# Nanobody variants against a Burkholderiales DUF4325 domain-containing protein

Target, a DUF4325 domain-containing protein from Burkholderiales: MDEHVIVDFNKIQGPVYTGRARGEALRAQYQLDLMDDKSAQVDVIIPENTYTVSSSFFLGLFGPSVVKAGSVELFKQRFHFRAPEFMSSIIDDHAAKALQGRTLLSH

Starting nanobody, numbered sequentially rather than by an antibody scheme: DVQLVESGGGLVQPGGSLRLSCAASGFTFNIVNLGWFRQAPGKEREFIGAIRIKEGTTFYAVSEKGRFTISRDNSKNTLYLQMNSLRPEDTAVYYCAAVAYDRDRRDTDDYWGQGTLVTVSS

Predicted starting complex, target first:
């Protein structure tokens, strides 16, 4: 049985998705730490009318999952983004940023 | 070197129309989205709509019901907001904003103008 979690940005107040604390609160609400421990598949829906998703929001919500995966490629094997075309490179850059700060997080 | 300058705000009667302009400079090939927001006194900043620069397509807040139209002058790098059938609740500071890629930091960030005041009052 495949467990699937849907992180649907349509259910999050947008279309501007910013704030580290807001991202962290949503991470807790979706229990993504637990889902990471279970290796659950996560579908992430970013609406076509999205203005932006900031790096701080992304890192609050998904940053620990990227770090646990160890690479952007492994992260995206579990986290499947359905997003507007302009977001494709932004998502990759945000995820890569989580790995650049990796040694600082292990202190 | 990134600049957004709004103009065209002012006092207008209910039912009237107003066109706001936003001149963008210093990052034209790096802009992903260029859009309009507003903030009424005591309220949170509200998204109105934007243009995706690469695709040339417009999109609006779900709550927007067609009184406002966003357009861009390709030759002048200028974004417009046409506001029709204005009501007192449209009174707000209107902001132009851009989502742009910073090549040096490899990061996408948002940039804001100073805002232009629109007052709708009889």
């Amino acid at each position: 049985m495949d467990e699937h979690v849907i992180v649907d940005f349509n259910k999050i107040q947008g279309p501007v998705y910013t704030g580290r604390a807001r991202g962290e609160a949503l991470r807790a609400q979706y229990q993504l730490d637990l889902m990471d421990d279970k290796s659950a598949q996560v579908d992430v829906i970013i609406p076509e009318n999205t203005y932006t998703v900031s790096s701080s929001f992304f890192l609050g919500l998904f940053g620990p999952s990227v770090v646990k995966a160890g690479s952007v490629e492994l992260f995206k094997q579990r986290f499947h983004f359905r997003a507007p075309e302009f977001m494709s490179s932004i998502i990759d850059d945000h995820a890569a940023k989580a790995l650049q700060g990796r040694t600082l997080l292990s202190h | 070197d990134v600049q957004l300058v709004e103009s065209g705000g002012g006092l207008v009667q209910p039912g009237g129309s107003l066109r706001l302009s936003c001149a963008a400079s210093g990052f034209t090939f790096n802009i992903v989205n260029l859009g309009w927001f507003r903030q009424a006194p005591g309220k949170e900043r509200e998204f109105i709509g934007a243009i995706r620069i690469k695709e040339g397509t417009t999109f609006y807040a779900v709550s927007e019901k067609g009184r406002f139209t966003i357009s861009r002058d390709n030759s002048k790098n200028t974004l417009y907001l046409q506001m029709n059938s204005l009501r007192p609740e449209d009174t707000a500071v209107y902001y132009c904003a851009a989502v742009a890629y910073d090549r040096d930091r490899r990061d996408t960030d948002d940039y804001w103008g100073q805002g232009t005041l629109v007052t709708v009052s009889s």

All structures and outcomes here come from computed predictions, not from measurements of binding.

## 1. V99W

V99W in the binder's CDR3 ranks far worse than the starting design. Valine rests against target Y51 and T52, whereas the tryptophan variant cannot be placed reliably on the target. The indole is probably too large for this space.

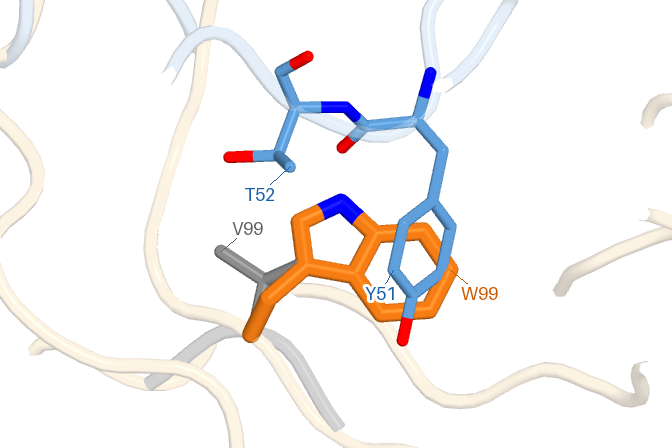
V99W beside target Y51 and T52, with the old side chain gray, the new one orange and target residues blue. The close-ups each come from a single predicted structure, whose polar contacts are dashed; the text counts only contacts that most of the models share.

## 2. F59N

F59N in CDR2 is predicted to be very harmful. The phenyl ring lies along target N49, T50 and Y51, and with asparagine no dependable binding mode emerges. A small polar amide presumably cannot replace that nonpolar cover.

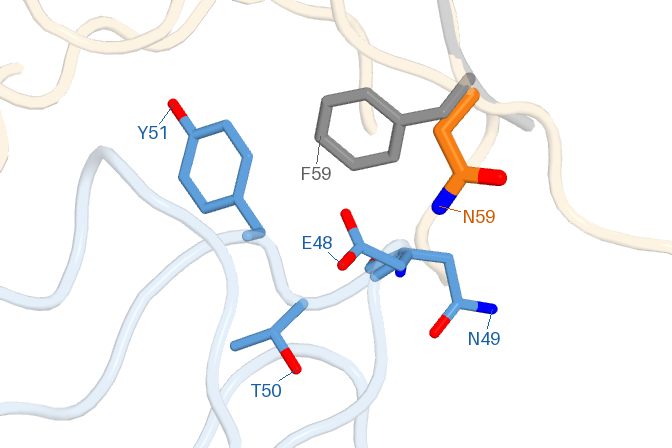
F59N beside target E48, N49, T50 and Y51.

## 3. R52I

R52I in CDR2 leaves the ranking about the same and is not kept. Arginine hydrogen-bonds to the backbone of target E48 and T50 and leans on F86. Isoleucine cannot make those bonds and meets target Y51 instead. The binder also docks differently, so the tie does not show that arginine is dispensable in the original arrangement.

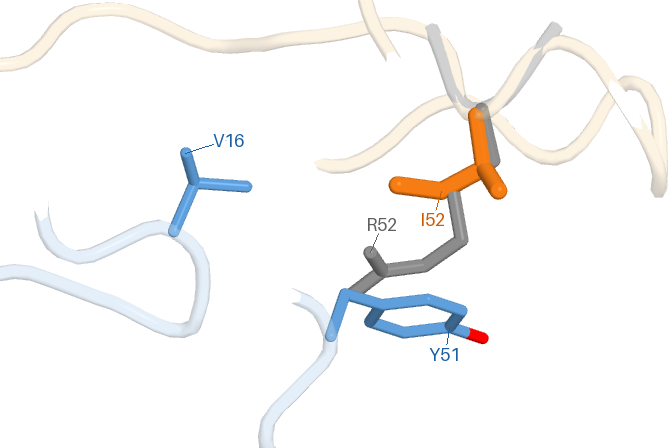
R52I with target V16 and Y51.

## 4. F59L/R106E

F59L/R106E is predicted to be harmless but no improvement, so the starting design remains the running best. Binder L59 only grazes target N49, and E106 in CDR3 gives up the salt bridge to target D93. New packing of binder F47 on target V16, and binder Y101 on target S89, may offset these losses.

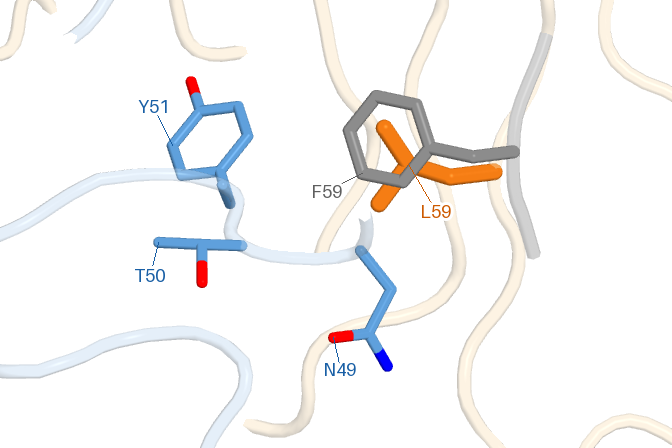
F59L beside target N49, T50 and Y51.

## 5. Y101R

With Y101R in CDR3, the modelled interaction gets much stronger, and this variant becomes the running best. Tyrosine scarcely reached target D93, while arginine forms a salt bridge with it and packs against S89. A long, positively charged side chain appears well matched to this acidic spot on the target helix.

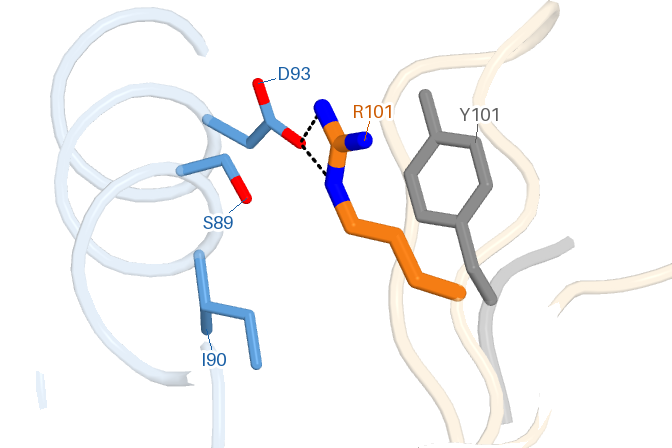
Y101R with target S89, I90 and D93.

## 6. G35I/F59N

G35I/F59N comes out far behind the running best in the prediction. Binder G35 in CDR1 lightly contacted target Y51, and F59 covered target N49 to Y51, but the variant has no well-defined placement. F59N was already very unfavorable alone, so the effect of the added bulk at position 35 is unknown.

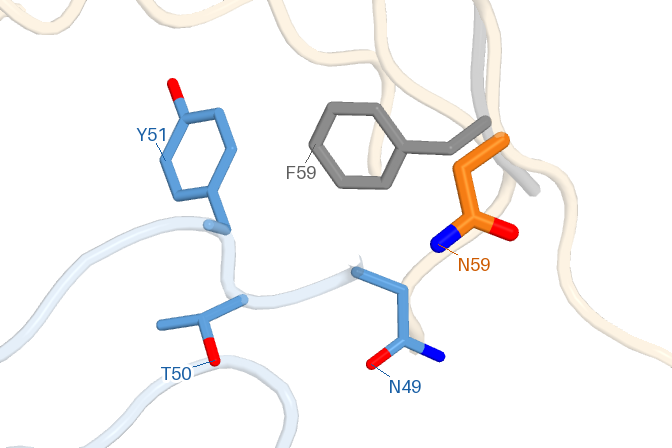
F59N with target N49, T50 and Y51.

## 7. N33A

N33A in CDR1 is predicted to destabilize the complex greatly. Asparagine both packs against target Y51 and hydrogen-bonds to its backbone. Alanine lacks the amide and offers less surface, which may be why the model no longer settles on a convincing complex.

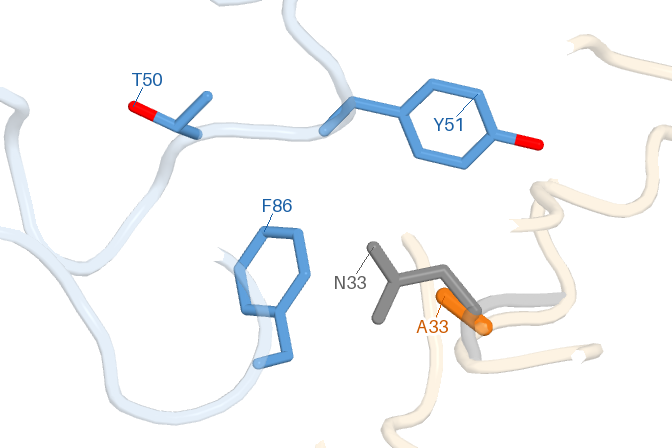
N33A near target T50, Y51 and F86.

## 8. A97F/T108V

The CDR3 pair A97F/T108V ranks far worse. Previously, the backbone of binder A97 hydrogen-bonded to target Y51, and binder T108 lay against target I90. The nanobody now sits differently, with F97 on target V16 and V108 making a backbone-to-backbone hydrogen bond with target S55. These contacts apparently fail to compensate, and neither mutation can be singled out.

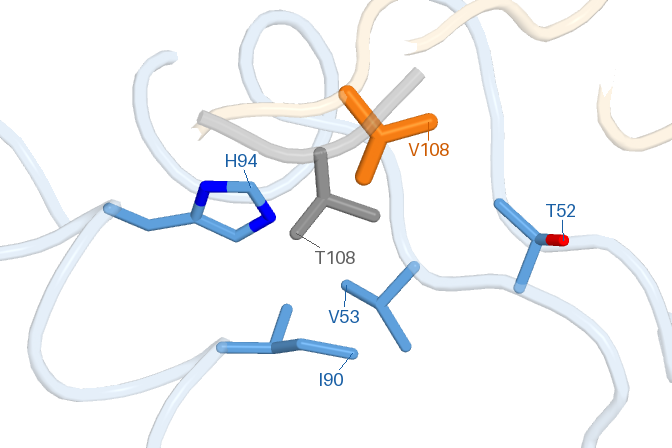
T108V with target T52, V53, I90 and H94.

## 9. N33I

The modelled interaction gets weaker with N33I. Isoleucine still contacts target Y51 and also reaches F86, but the hydrogen bond to the Y51 backbone disappears, as does the packing of binder V32 on F86. The penalty is smaller than with alanine, suggesting that bulk replaces part of what asparagine provides.

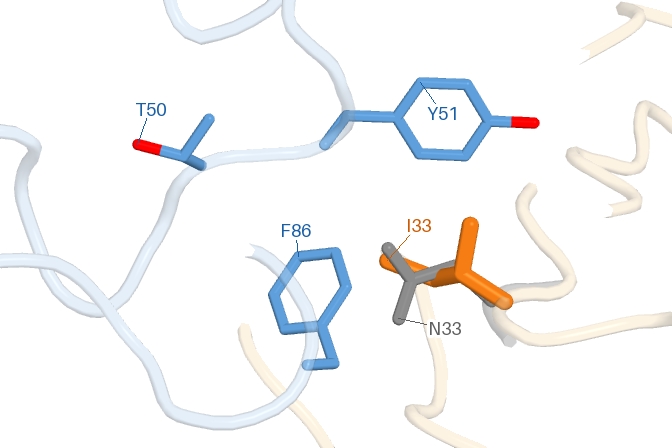
N33I near target T50, Y51 and F86.

## 10. R101N

R101N is predicted to be very harmful. The salt bridge to target D93 and the packing on S89 both fade to glancing contacts. Asparagine is short and neutral, so polarity without reach or charge seems insufficient here.

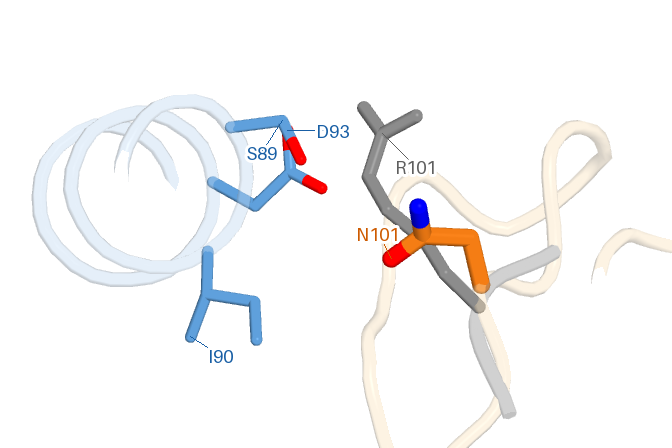
R101N with target S89, I90 and D93.

## 11. D110E

D110E in CDR3 comes out ahead in the prediction and joins Y101R in the running best. Aspartate had no consistent partner, whereas glutamate hydrogen-bonds to target T52 and packs against it. Because the charge is unchanged, the gain likely reflects the reach of the extra methylene group.

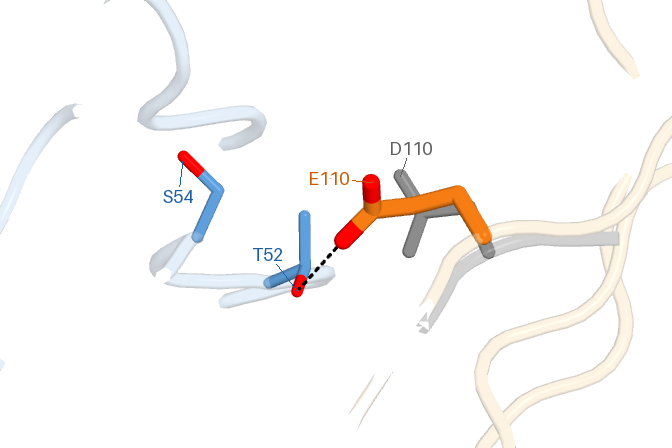
D110E beside target T52 and S54.

## 12. K54H

K54H in CDR2 ranks about level with the running best and is not carried forward. Lysine only brushes target E85 in this design, and histidine makes no lasting contact, so there was probably little to lose.

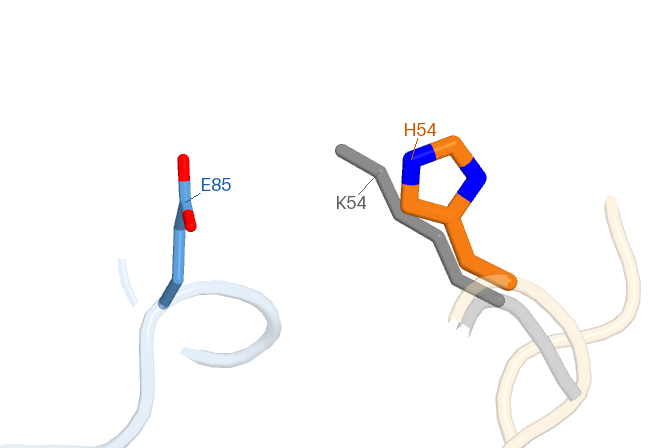
K54H near target E85.

## 13. A50L/D107Q

A50L/D107Q is predicted to stabilize the complex, and both mutations enter the running best. In CDR2, leucine contacts target Y51 as alanine did, but with a larger nonpolar side chain. In CDR3, glutamine trades a salt bridge to target K97 for marginal contact with D93. Binder F59 shifts from target T50 and Y51 toward E48, and binder R101 renews its packing on target S89. Fuller packing around Y51 or less negative charge near D93 could explain the gain, but neither mutation is tested alone.

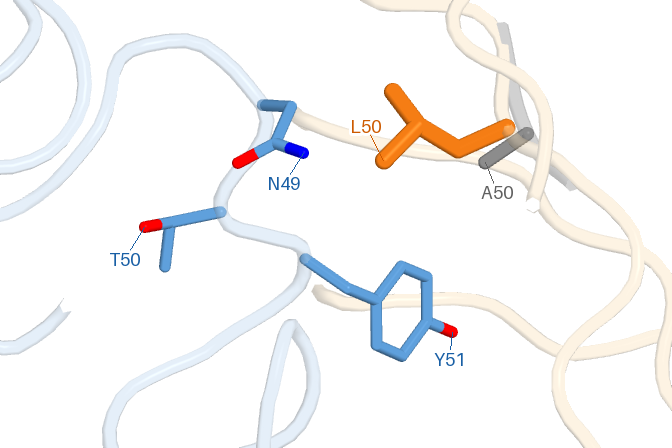
A50L beside target N49, T50 and Y51.

## 14. R101Y/E110D

With R101Y/E110D, the modelled interaction gets much weaker. Restoring these starting residues removes the arginine that paired with target D93 and the glutamate that reached target T52, and the binder's placement becomes uncertain. This agrees with the separate gains in variants 5 and 11.

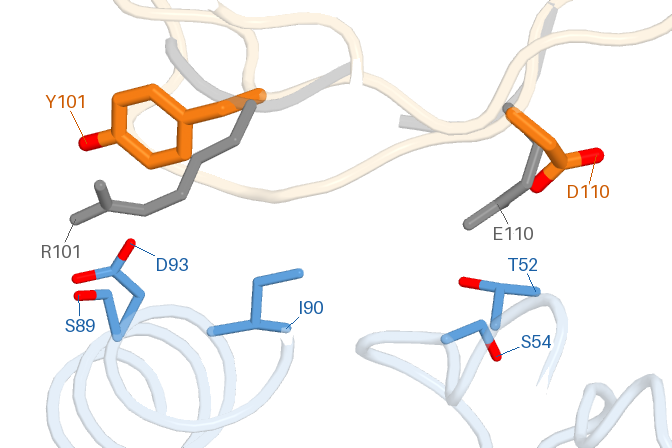
R101Y/E110D with target T52, S54, S89, I90 and D93.

## 15. N33W/R52N

N33W/R52N falls far behind in the prediction. Binder N33 and R52 together hydrogen-bonded to the target backbone at E48, T50 and Y51, and no reliable complex is modelled without them. Tryptophan may crowd the loop and asparagine may fall short of it, but their effects cannot be separated.

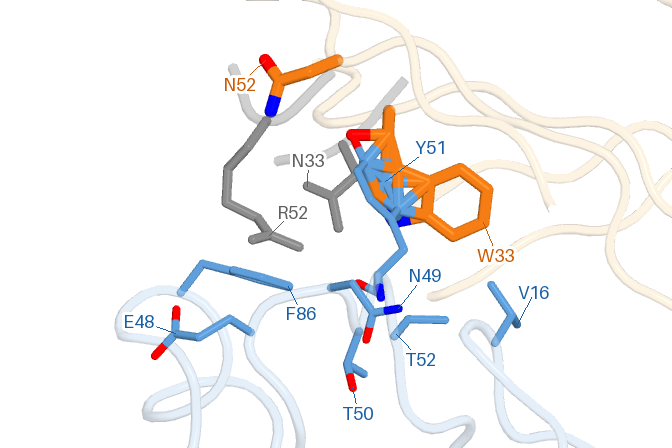
N33W/R52N with target V16, E48 to T52, and F86.

## 16. R52G

R52G is predicted to destabilize the complex severely. The bonds to the target E48 and T50 backbone and the contact with F86 are lost, and glycine merely skims target Y51 in a rearranged complex. Isoleucine, tolerated in variant 3, may have supplied alternative packing that glycine cannot, although it was tested in a different background.

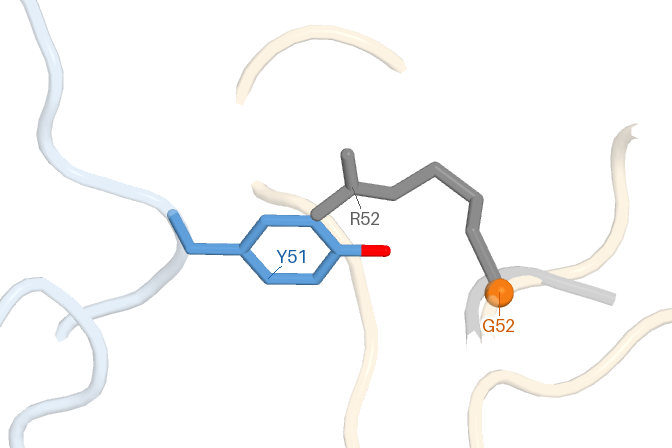
R52G near target Y51.

## 17. R101Y/T108I

R101Y/T108I ranks worse. Binder Y101 lies against target S89 and I90, but makes a hydrogen bond to D93 in place of the salt bridge. Binder I108 contacts target I90, as threonine did. Elsewhere, binder R103 gains a hydrogen bond to target S89, while binder E110 loses its bond to target T52. The missing charge at position 101 is a plausible cause, though T108I may contribute.

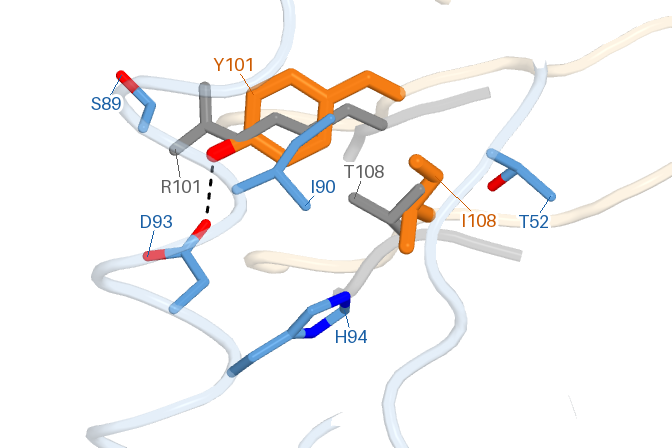
R101Y/T108I with target T52, S89, I90, D93 and H94.

## 18. V99F

V99F is predicted to be very harmful. Valine's fit against target Y51 and T52 gives way to a model with no trustworthy docking. As with tryptophan, the likely explanation is too little room for an aromatic ring.

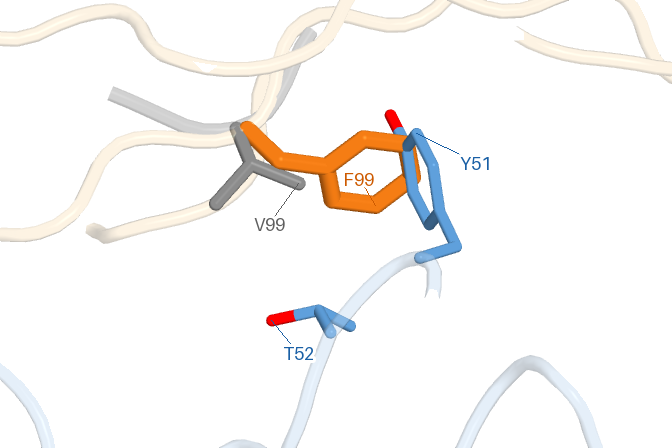
V99F beside target Y51 and T52.

## 19. V32F

V32F in CDR1 ranks far worse. Valine sat against target F86, but phenylalanine finds no stable partner and the binder docks differently. The larger ring probably cannot fit where valine did.

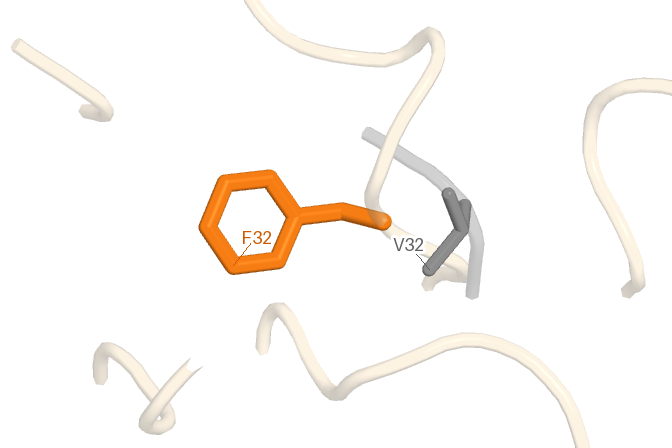
V32F, with no target residue near enough to be drawn.

## The final design and what the target favors

The overall best is variant 13, which carries A50L/Y101R/D107Q/D110E, ranks far better than the start and has a confidently predicted interface.

Final sequence: DVQLVESGGGLVQPGGSLRLSCAASGFTFNIVNLGWFRQAPGKEREFIGLIRIKEGTTFYAVSEKGRFTISRDNSKNTLYLQMNSLRPEDTAVYYCAAVARDRDRRQTDEYWGQGTLVTVSS

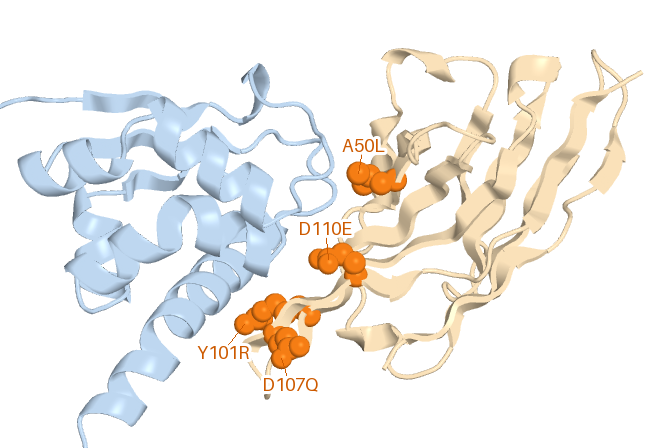
The final complex, with the target pale blue, the binder pale orange and side chains that differ from the start as orange spheres.

The predictions favor a binder that closely surrounds target Y51, here with N33, L50, V99 and framework F37 and F47, plus a hydrogen bond from the A98 backbone. The backbone of that target loop is best served by hydrogen-bonding side chains, asparagine at binder position 33 and, in this docking arrangement, arginine at 52. Binder position 59 appears to need a hydrophobic residue, and position 110 a glutamate long enough to reach target T52.

On the target helix, the predictions favor arginine at binder position 101 opposite D93, with compact V32 and T108 against target F86 and I90. Binder R106 also pairs with target D93, and K54 with target E85 in the final model, but variants replacing either ranked about level in earlier backgrounds.

The changes to avoid, according to the predictions, are aromatic residues at binder positions 32 and 99, truncation at 33 or 52, asparagine at 59, and loss of the long, positively charged side chain at 101.